# Editing a nanobody against a bacterial GrpB family protein

Target, a bacterial GrpB family protein: MSRHNYAGRKYEVVAYDPEWPKLFELEASRLRLTFGEDALMIEHIGSTSVPGLDSKPTVDILITVKDIATVESHVLDMESIGYKHLGEYVKPGTHLFVKERPDNADRLFNVHVFPSDHPHVQDMLKLRDYFRTHPEEVTKYMNLKRELFEKYPDDYGQYRRFKDEYMEELKKRII

Starting nanobody, numbered sequentially like the target: QVQLQESGGGLVQPGGSLRLSCAASGTISGLDGMGWYRQAPGKERELVASIDYYGFKSYAESVEGRFTISRDNVKNTLYLQMNSLKPEDTAMYYCRDFDTNSWGQGTQVTVSS

Here is the predicted structure of the unmutated complex.
Amino acid sequence: MSRHNYAGRKYEVVAYDPEWPKLFELEASRLRLTFGEDALMIEHIGSTSVPGLDSKPTVDILITVKDIATVESHVLDMESIGYKHLGEYVKPGTHLFVKERPDNADRLFNVHVFPSDHPHVQDMLKLRDYFRTHPEEVTKYMNLKRELFEKYPDDYGQYRRFKDEYMEELKKRII
Amino acid sequence: QVQLQESGGGLVQPGGSLRLSCAASGTISGLDGMGWYRQAPGKERELVASIDYYGFKSYAESVEGRFTISRDNVKNTLYLQMNSLKPEDTAMYYCRDFDTNSWGQGTQVTVSS
Repeated sequence: MSRHNYAGRKYEVVAYDPEWPKLFELEASRLRLTFGEDALMIEHIGSTSVPGLDSKPTVDILITVKDIATVESHVLDMESIGYKHLGEYVKPGTHLFVKERPDNADRLFNVHVFPSDHPHVQDMLKLRDYFRTHPEEVTKYMNLKRELFEKYPDDYGQYRRFKDEYMEELKKRII
Repeated sequence: QVQLQESGGGLVQPGGSLRLSCAASGTISGLDGMGWYRQAPGKERELVASIDYYGFKSYAESVEGRFTISRDNVKNTLYLQMNSLKPEDTAMYYCRDFDTNSWGQGTQVTVSS
């Protein structure tokens, strides 16, 4: 597997890799077997799900289930295929499993398990689908992040402030 | 690594309010989001409020409508405004940075008459 570098530097953010959807499809097949009929939906989400979007090379996967309590019955099977269960994470009532890369401790997969009626399931999918169908918005977002990094290289608070302002405006348009 | 310090806990009567703060310092990421957990005696730690990577705020059903999470990016501080407090809100409250998987040391909230 080819590794992407920027002028001999290793950074957390890399150019979009068209192998990411293929990694998703392979892992989704394993996850379908592991969760069985409890998995109502398995979706590629996050930055790696958007063609042309540079991002961390972590593949984020959404699984929806009818009852979040069923996650505990799958923990041993998930561990047997290399996942660590982090429990309730990021959103109340949802669980995270992580699989690290075999050659280092960086995350290869994040598997986010949500109740199917969780209010943010549709919001996440709408945001992904908007970026997938609006490459000019992807370019705008990447240019903004680059400008903010150049302007505020040591001030993550200002970086986040302006990035958050962009994201709040975008969400008002599409959600 | 990010360093997280909670403050603002204390003793309050039922129906009262408190605002918790979580000051973040060191190598700051916070881009994957942050949240507030709580742990009551004899109970497991539960996530009660969060702001995710995209800025979505979400709340546990037990606190929805009473608690409000917010973030001041200039001060690099996460807040939890807790209104209409009940005895069942008594717990140690922790903030967590989801990017670095880092925890604060916690601040105690006690709701009693």

All structures and binding outcomes here are computed predictions rather than measurements.

## F to L at position 56

Put simply, this edit is predicted to make the nanobody stick far less tightly. In CDR2, F56 rests against the target's H120, D123, K171 and I175, all in or near helices. Leucine yields no reliable pose, perhaps because it cannot cover that patch as a flat ring does.

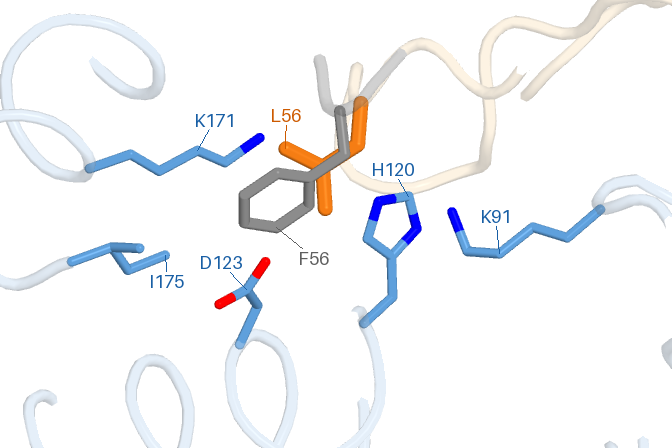
F to L at position 56 near target H120, D123, K171 and I175, with the old side chain gray, the new orange and target residues blue. Dashes in these pictures mark polar contacts in a single prediction; only those that persist from model to model count as bonds in the text.

## S to R at position 58

This variant behaves as a severely compromised binder in the modelling. S58, in CDR2, only grazes the target's K91, P92 and H120. Arginine leaves the placement uncertain; a long, positive side chain may be unwelcome beside that lysine.

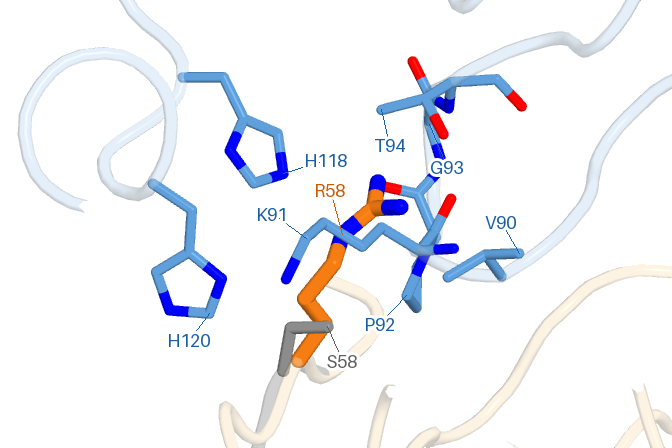
S to R at position 58, overlaid on the earlier pose, with target K91, P92 and H120.

## D to T at position 52

Honestly, this mutant looks like a big step backward in predicted binding. D52, in CDR2, lies against the target's K91 and forms a salt bridge with it. Neutral threonine cannot supply that charge pairing, which may be why no convincing complex emerges.

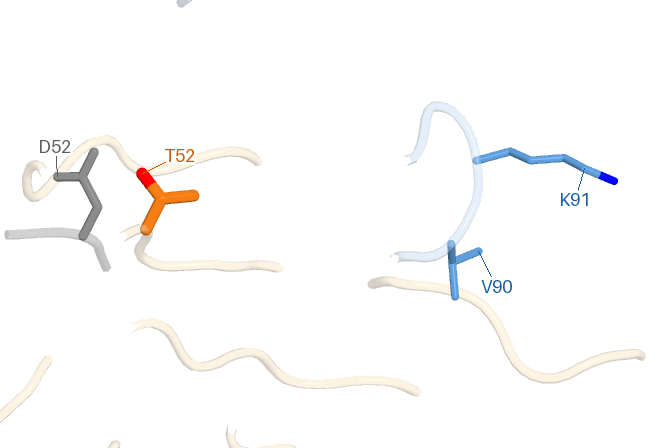
D to T at position 52, with target V90 and K91.

## S to V at position 58

The computed consequence for complex formation is a large loss. Valine gives no dependable pose where serine brushed the target's K91, P92 and H120. Since valine is uncharged, I suspect added bulk or the missing hydroxyl matters here.

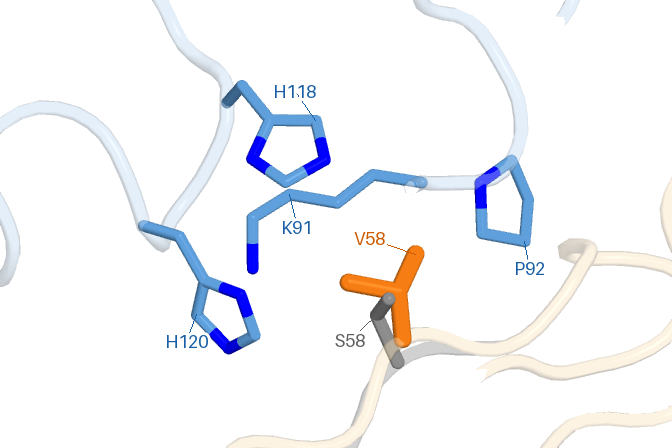
S to V at position 58, overlaid on the earlier pose, with target K91, P92 and H120.

## F to Y at position 56

Adding this hydroxyl is predicted to loosen binding greatly. Tyrosine keeps the ring that lay on the target's H120, D123, K171 and I175, yet the nanobody finds no clear placement. Aromatic character alone seems insufficient; the site may not accommodate a polar tip.

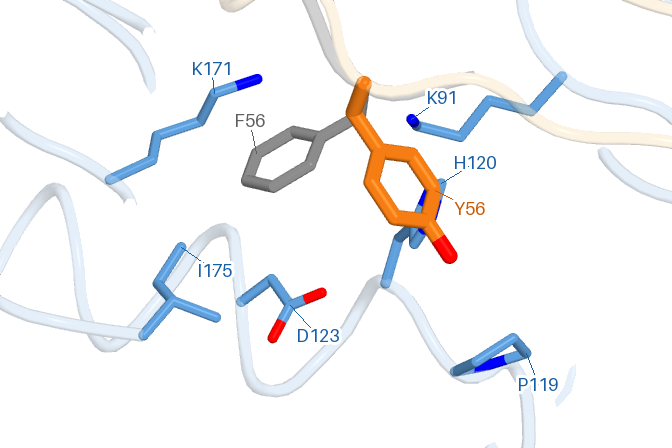
F to Y at position 56, overlaid on the earlier pose, with target H120, D123, K171 and I175.

## G to E at position 30, F to V at position 56

The double variant is modelled as a much poorer binder. G30, in CDR1, only skims the target's R160. Glutamate could in principle pair with it, but no trustworthy pose results. Valine simultaneously removes the nanobody's F56 ring, so the edits cannot be judged separately.

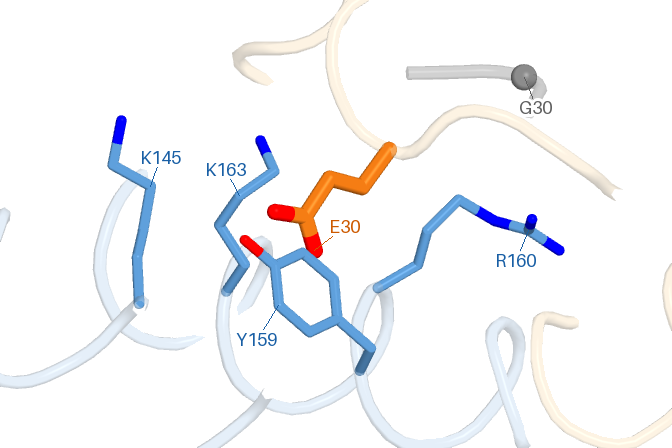
G to E at position 30, overlaid on the earlier pose, with target Y159, R160 and K163.

## Y to W at position 53

This mutant looks like an improvement in predicted binding. In CDR2, Y53 hydrogen-bonds to the target's Y141, whereas tryptophan settles against V90 in a target loop. The nanobody's G30 also gains a backbone hydrogen bond to target R160. Burying a broad ring against valine plausibly outweighs the lost polar contact. W53 is carried forward in the best design so far.

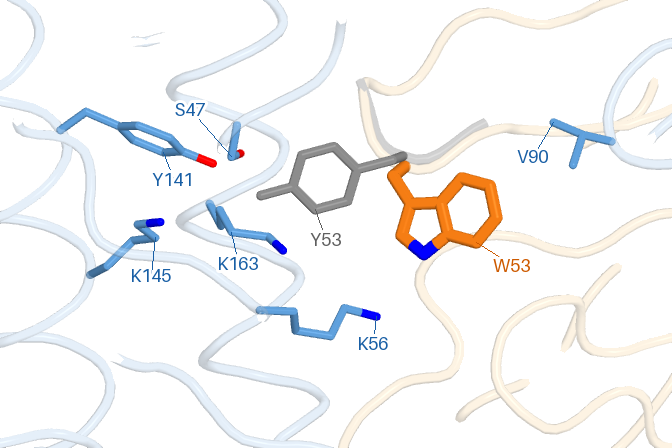
Y to W at position 53, with target V90 and Y141.

## S to L at position 50

Here the prediction is a large loss. S50, in CDR2, hydrogen-bonds to the backbone of target V90; leucine instead presses on target Y89, and the pose shifts. The nanobody's Y54 and V74 pick up packing on target M124 and R161, but its Y37 and L47 lose hydrogen bonds to target E88, and G30 loses its bond to R160. The new packing seems poor compensation.

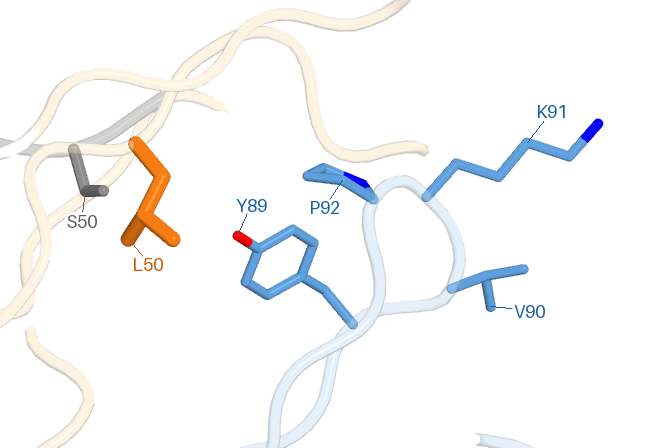
S to L at position 50, with target Y89 and V90.

## K to G at position 57

Put simply, the nanobody is expected to hold on far less tightly. K57, in CDR2, has only a glancing contact with the target's H120, yet glycine leaves the pose unresolved. The contacts don't explain this, though glycine might make the neighbouring F56 too mobile.

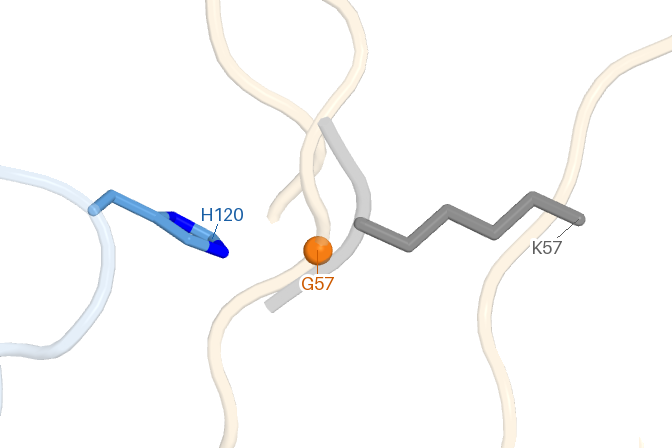
K to G at position 57, with target H120.

## F to E at position 98

This variant models as a badly compromised binder. F98, in CDR3, lies on the target's Y89 and V90, and its backbone hydrogen-bonds to Y89. Glutamate gives no credible pose, probably because a charge is costly against this hydrophobic surface.

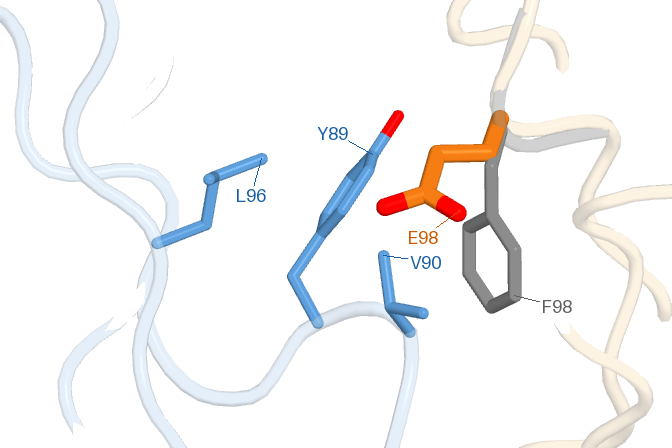
F to E at position 98, overlaid on the earlier pose, with target Y89, V90 and L96.

## L to V at position 31, F to N at position 56

This pair looks like a long step backward in the predictions, with no secure placement. L31, in CDR1, makes only slight contact with the target's R160, while small, polar asparagine replaces the nanobody's well-seated F56 ring. Earlier trials make me suspect position 56, but neither edit is isolated.

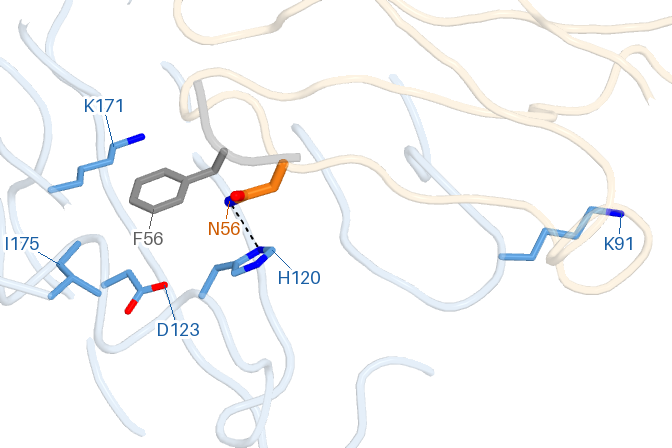
F to N at position 56, with target H120, D123, K171 and I175.

## L to I at position 31, F to L at position 98

The computed effect on complex formation is a gain. I31 packs against the target's Y11, where leucine grazed R160. L98 keeps target Y89, trades V90 for L96, and makes its backbone hydrogen bond to R107 instead of Y89. Leucine preserves the hydrophobic character this patch appears to prefer.

The nanobody's D32 gains a salt bridge to target R107 and a hydrogen bond to N110, and its I28 regains target Y156. Its L47 and S50 lose some contacts with the target's E88 to P92 loop. This trial cannot divide the credit, and both edits join W53 in the best design so far.

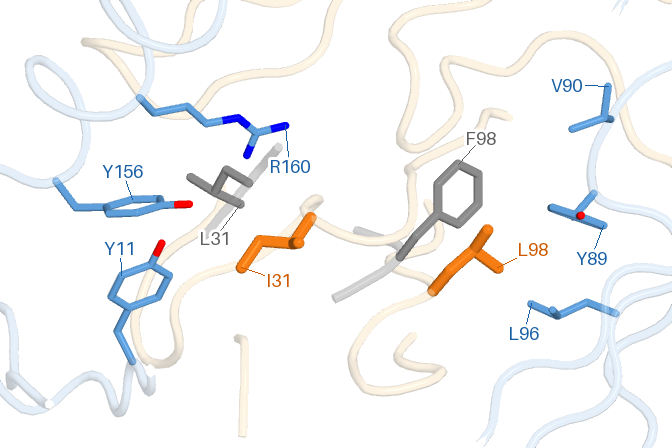
L to I at position 31 and F to L at position 98, with target Y11, Y89, L96 and R160.

## D to E at position 52, F to L at position 56

Together these edits are predicted to weaken binding sharply. In the best design so far, D52 hydrogen-bonds to target H120, and F56 sits on target V90, H118 and H120. The variant has no reliable pose. Glutamate keeps the charge with a longer reach, but leucine at 56 already fared badly alone, so glutamate's effect is unclear.

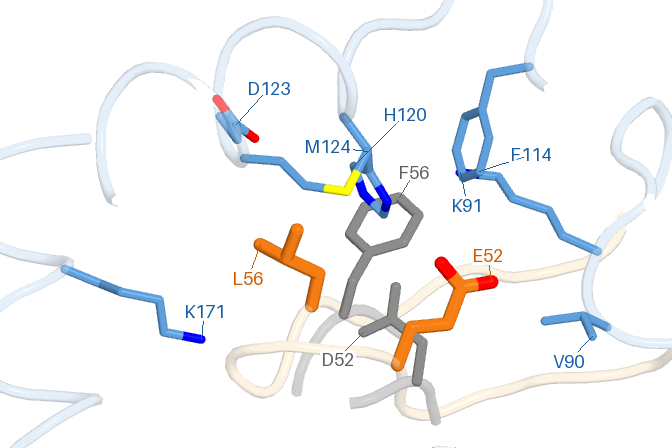
D to E at position 52 and F to L at position 56, with target V90, K91 and H120.

## F to Y at position 56, with W53, I31 and L98

The variant is modelled as a far weaker binder. Although F56 now contacts the target's V90, H118 and H120, tyrosine again leaves the docking uncertain. The hydroxyl appears unwelcome in both settings.

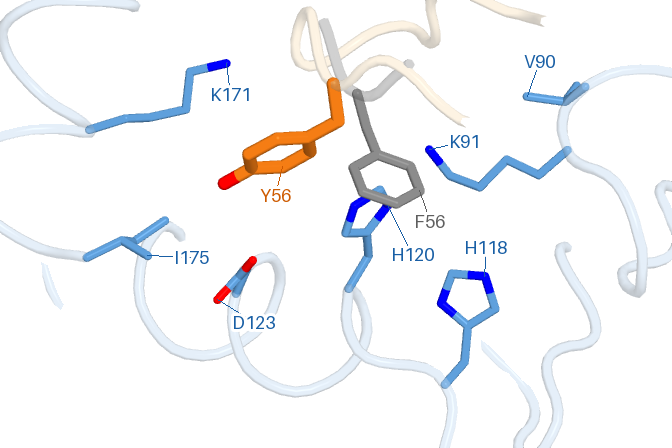
F to Y at position 56, with target V90, H118 and H120.

## S to G at position 58

Honestly, predicted binding takes a big step backward. S58 now lies against the target's K91 and hydrogen-bonds to its backbone, whereas glycine keeps only a faint contact. Shrinking this residue is no remedy, which suggests the hydroxyl itself is useful.

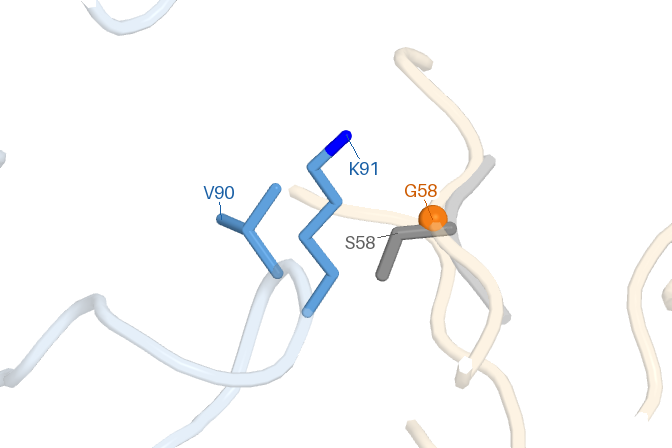
S to G at position 58, with target V90 and K91.

## D to L at position 32

The modelled consequence is a heavy loss. D32, in CDR1, forms a salt bridge with target R107 and a hydrogen bond with N110, despite sitting near the like-charged target D60. Leucine gives no convincing pose. Those polar partners probably matter more than relieving the repulsion.

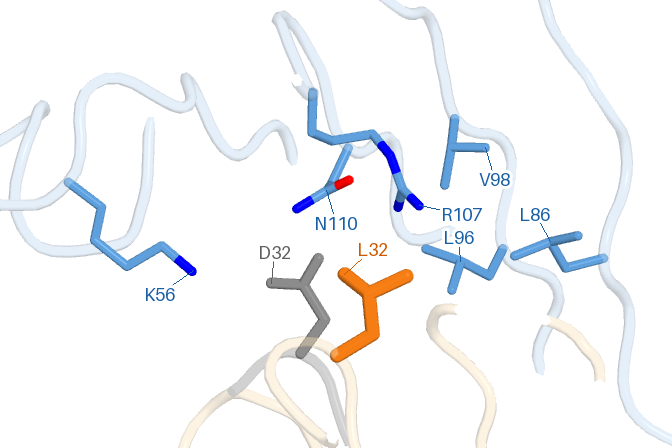
D to L at position 32, with target K56, R107 and N110.

## S to W at position 58

This edit is expected to make the nanobody stick much less tightly. Tryptophan replaces the hydroxyl bonded to the backbone of target K91 with a bulky ring, and no clear pose survives. Like arginine, valine and glycine, it seems unable to match serine's combination of small size and hydrogen bonding.

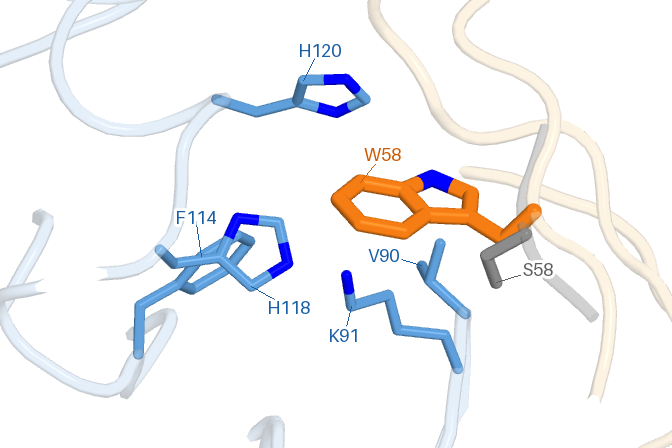
S to W at position 58, with target K91, H118 and H120.

## I to L at position 31

This variant behaves as an improved binder in the modelling. The restored leucine leaves target Y11 and packs against R160, while the nanobody's S29 takes over Y11 and gains a backbone hydrogen bond to target K56. The nanobody's D32 exchanges target R107 and N110 for a hydrogen bond to Y156, which its I28 no longer contacts. Leucine's shape may let CDR1 settle more favorably.

The edit is kept. With position 31 back to its starting residue, the comparisons point to L98 as the useful part of the earlier pair.

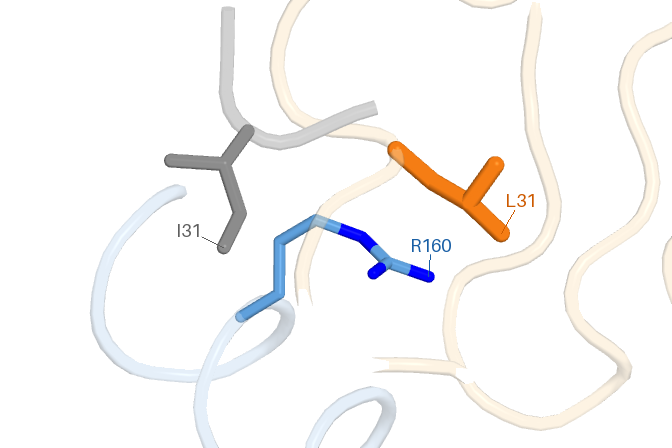
I to L at position 31, with the old binder overlaid on the new pose, beside target R160.

## The resulting design and the target's preferences

The best design overall is: QVQLQESGGGLVQPGGSLRLSCAASGTISGLDGMGWYRQAPGKERELVASIDWYGFKSYAESVEGRFTISRDNVKNTLYLQMNSLKPEDTAMYYCRDLDTNSWGQGTQVTVSS

It differs from the start by Y to W at position 53 and F to L at position 98. Its predicted binding is far better, and its interface is modelled with confidence.

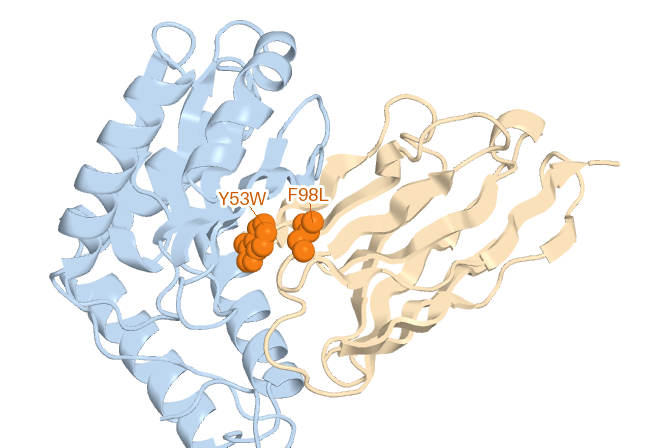
The whole final complex, target pale blue and nanobody pale orange, with side chains that differ from the start as orange spheres.

The predictions favor hydrophobic side chains around the target's Y89 and L96: tryptophan at nanobody position 53, which finally also reaches target H112, and leucine at 98. They favor phenylalanine at 56 against target H120, D123, K171 and I175, and leucine at 31 against target R160.

Small polar residues supply the rest of the tested interface. The nanobody's S50 and S58 bond to the backbone of target Y89 and K91, and its D32 pairs with target K56. D52 and K57 also seem worth keeping, although the final contacts don't show why. The framework contributes too, though it was never varied: Y37 and L47 hold the target's E88 to K91 loop, and R71, N73 and N76 meet the helix bearing R160 and D164.

The predictions argue against replacing F56, even with tyrosine, against bulk at 50 or 58, against glycine at 57 or 58, against removing the acids at 32 or 52, and against a negative charge at 98.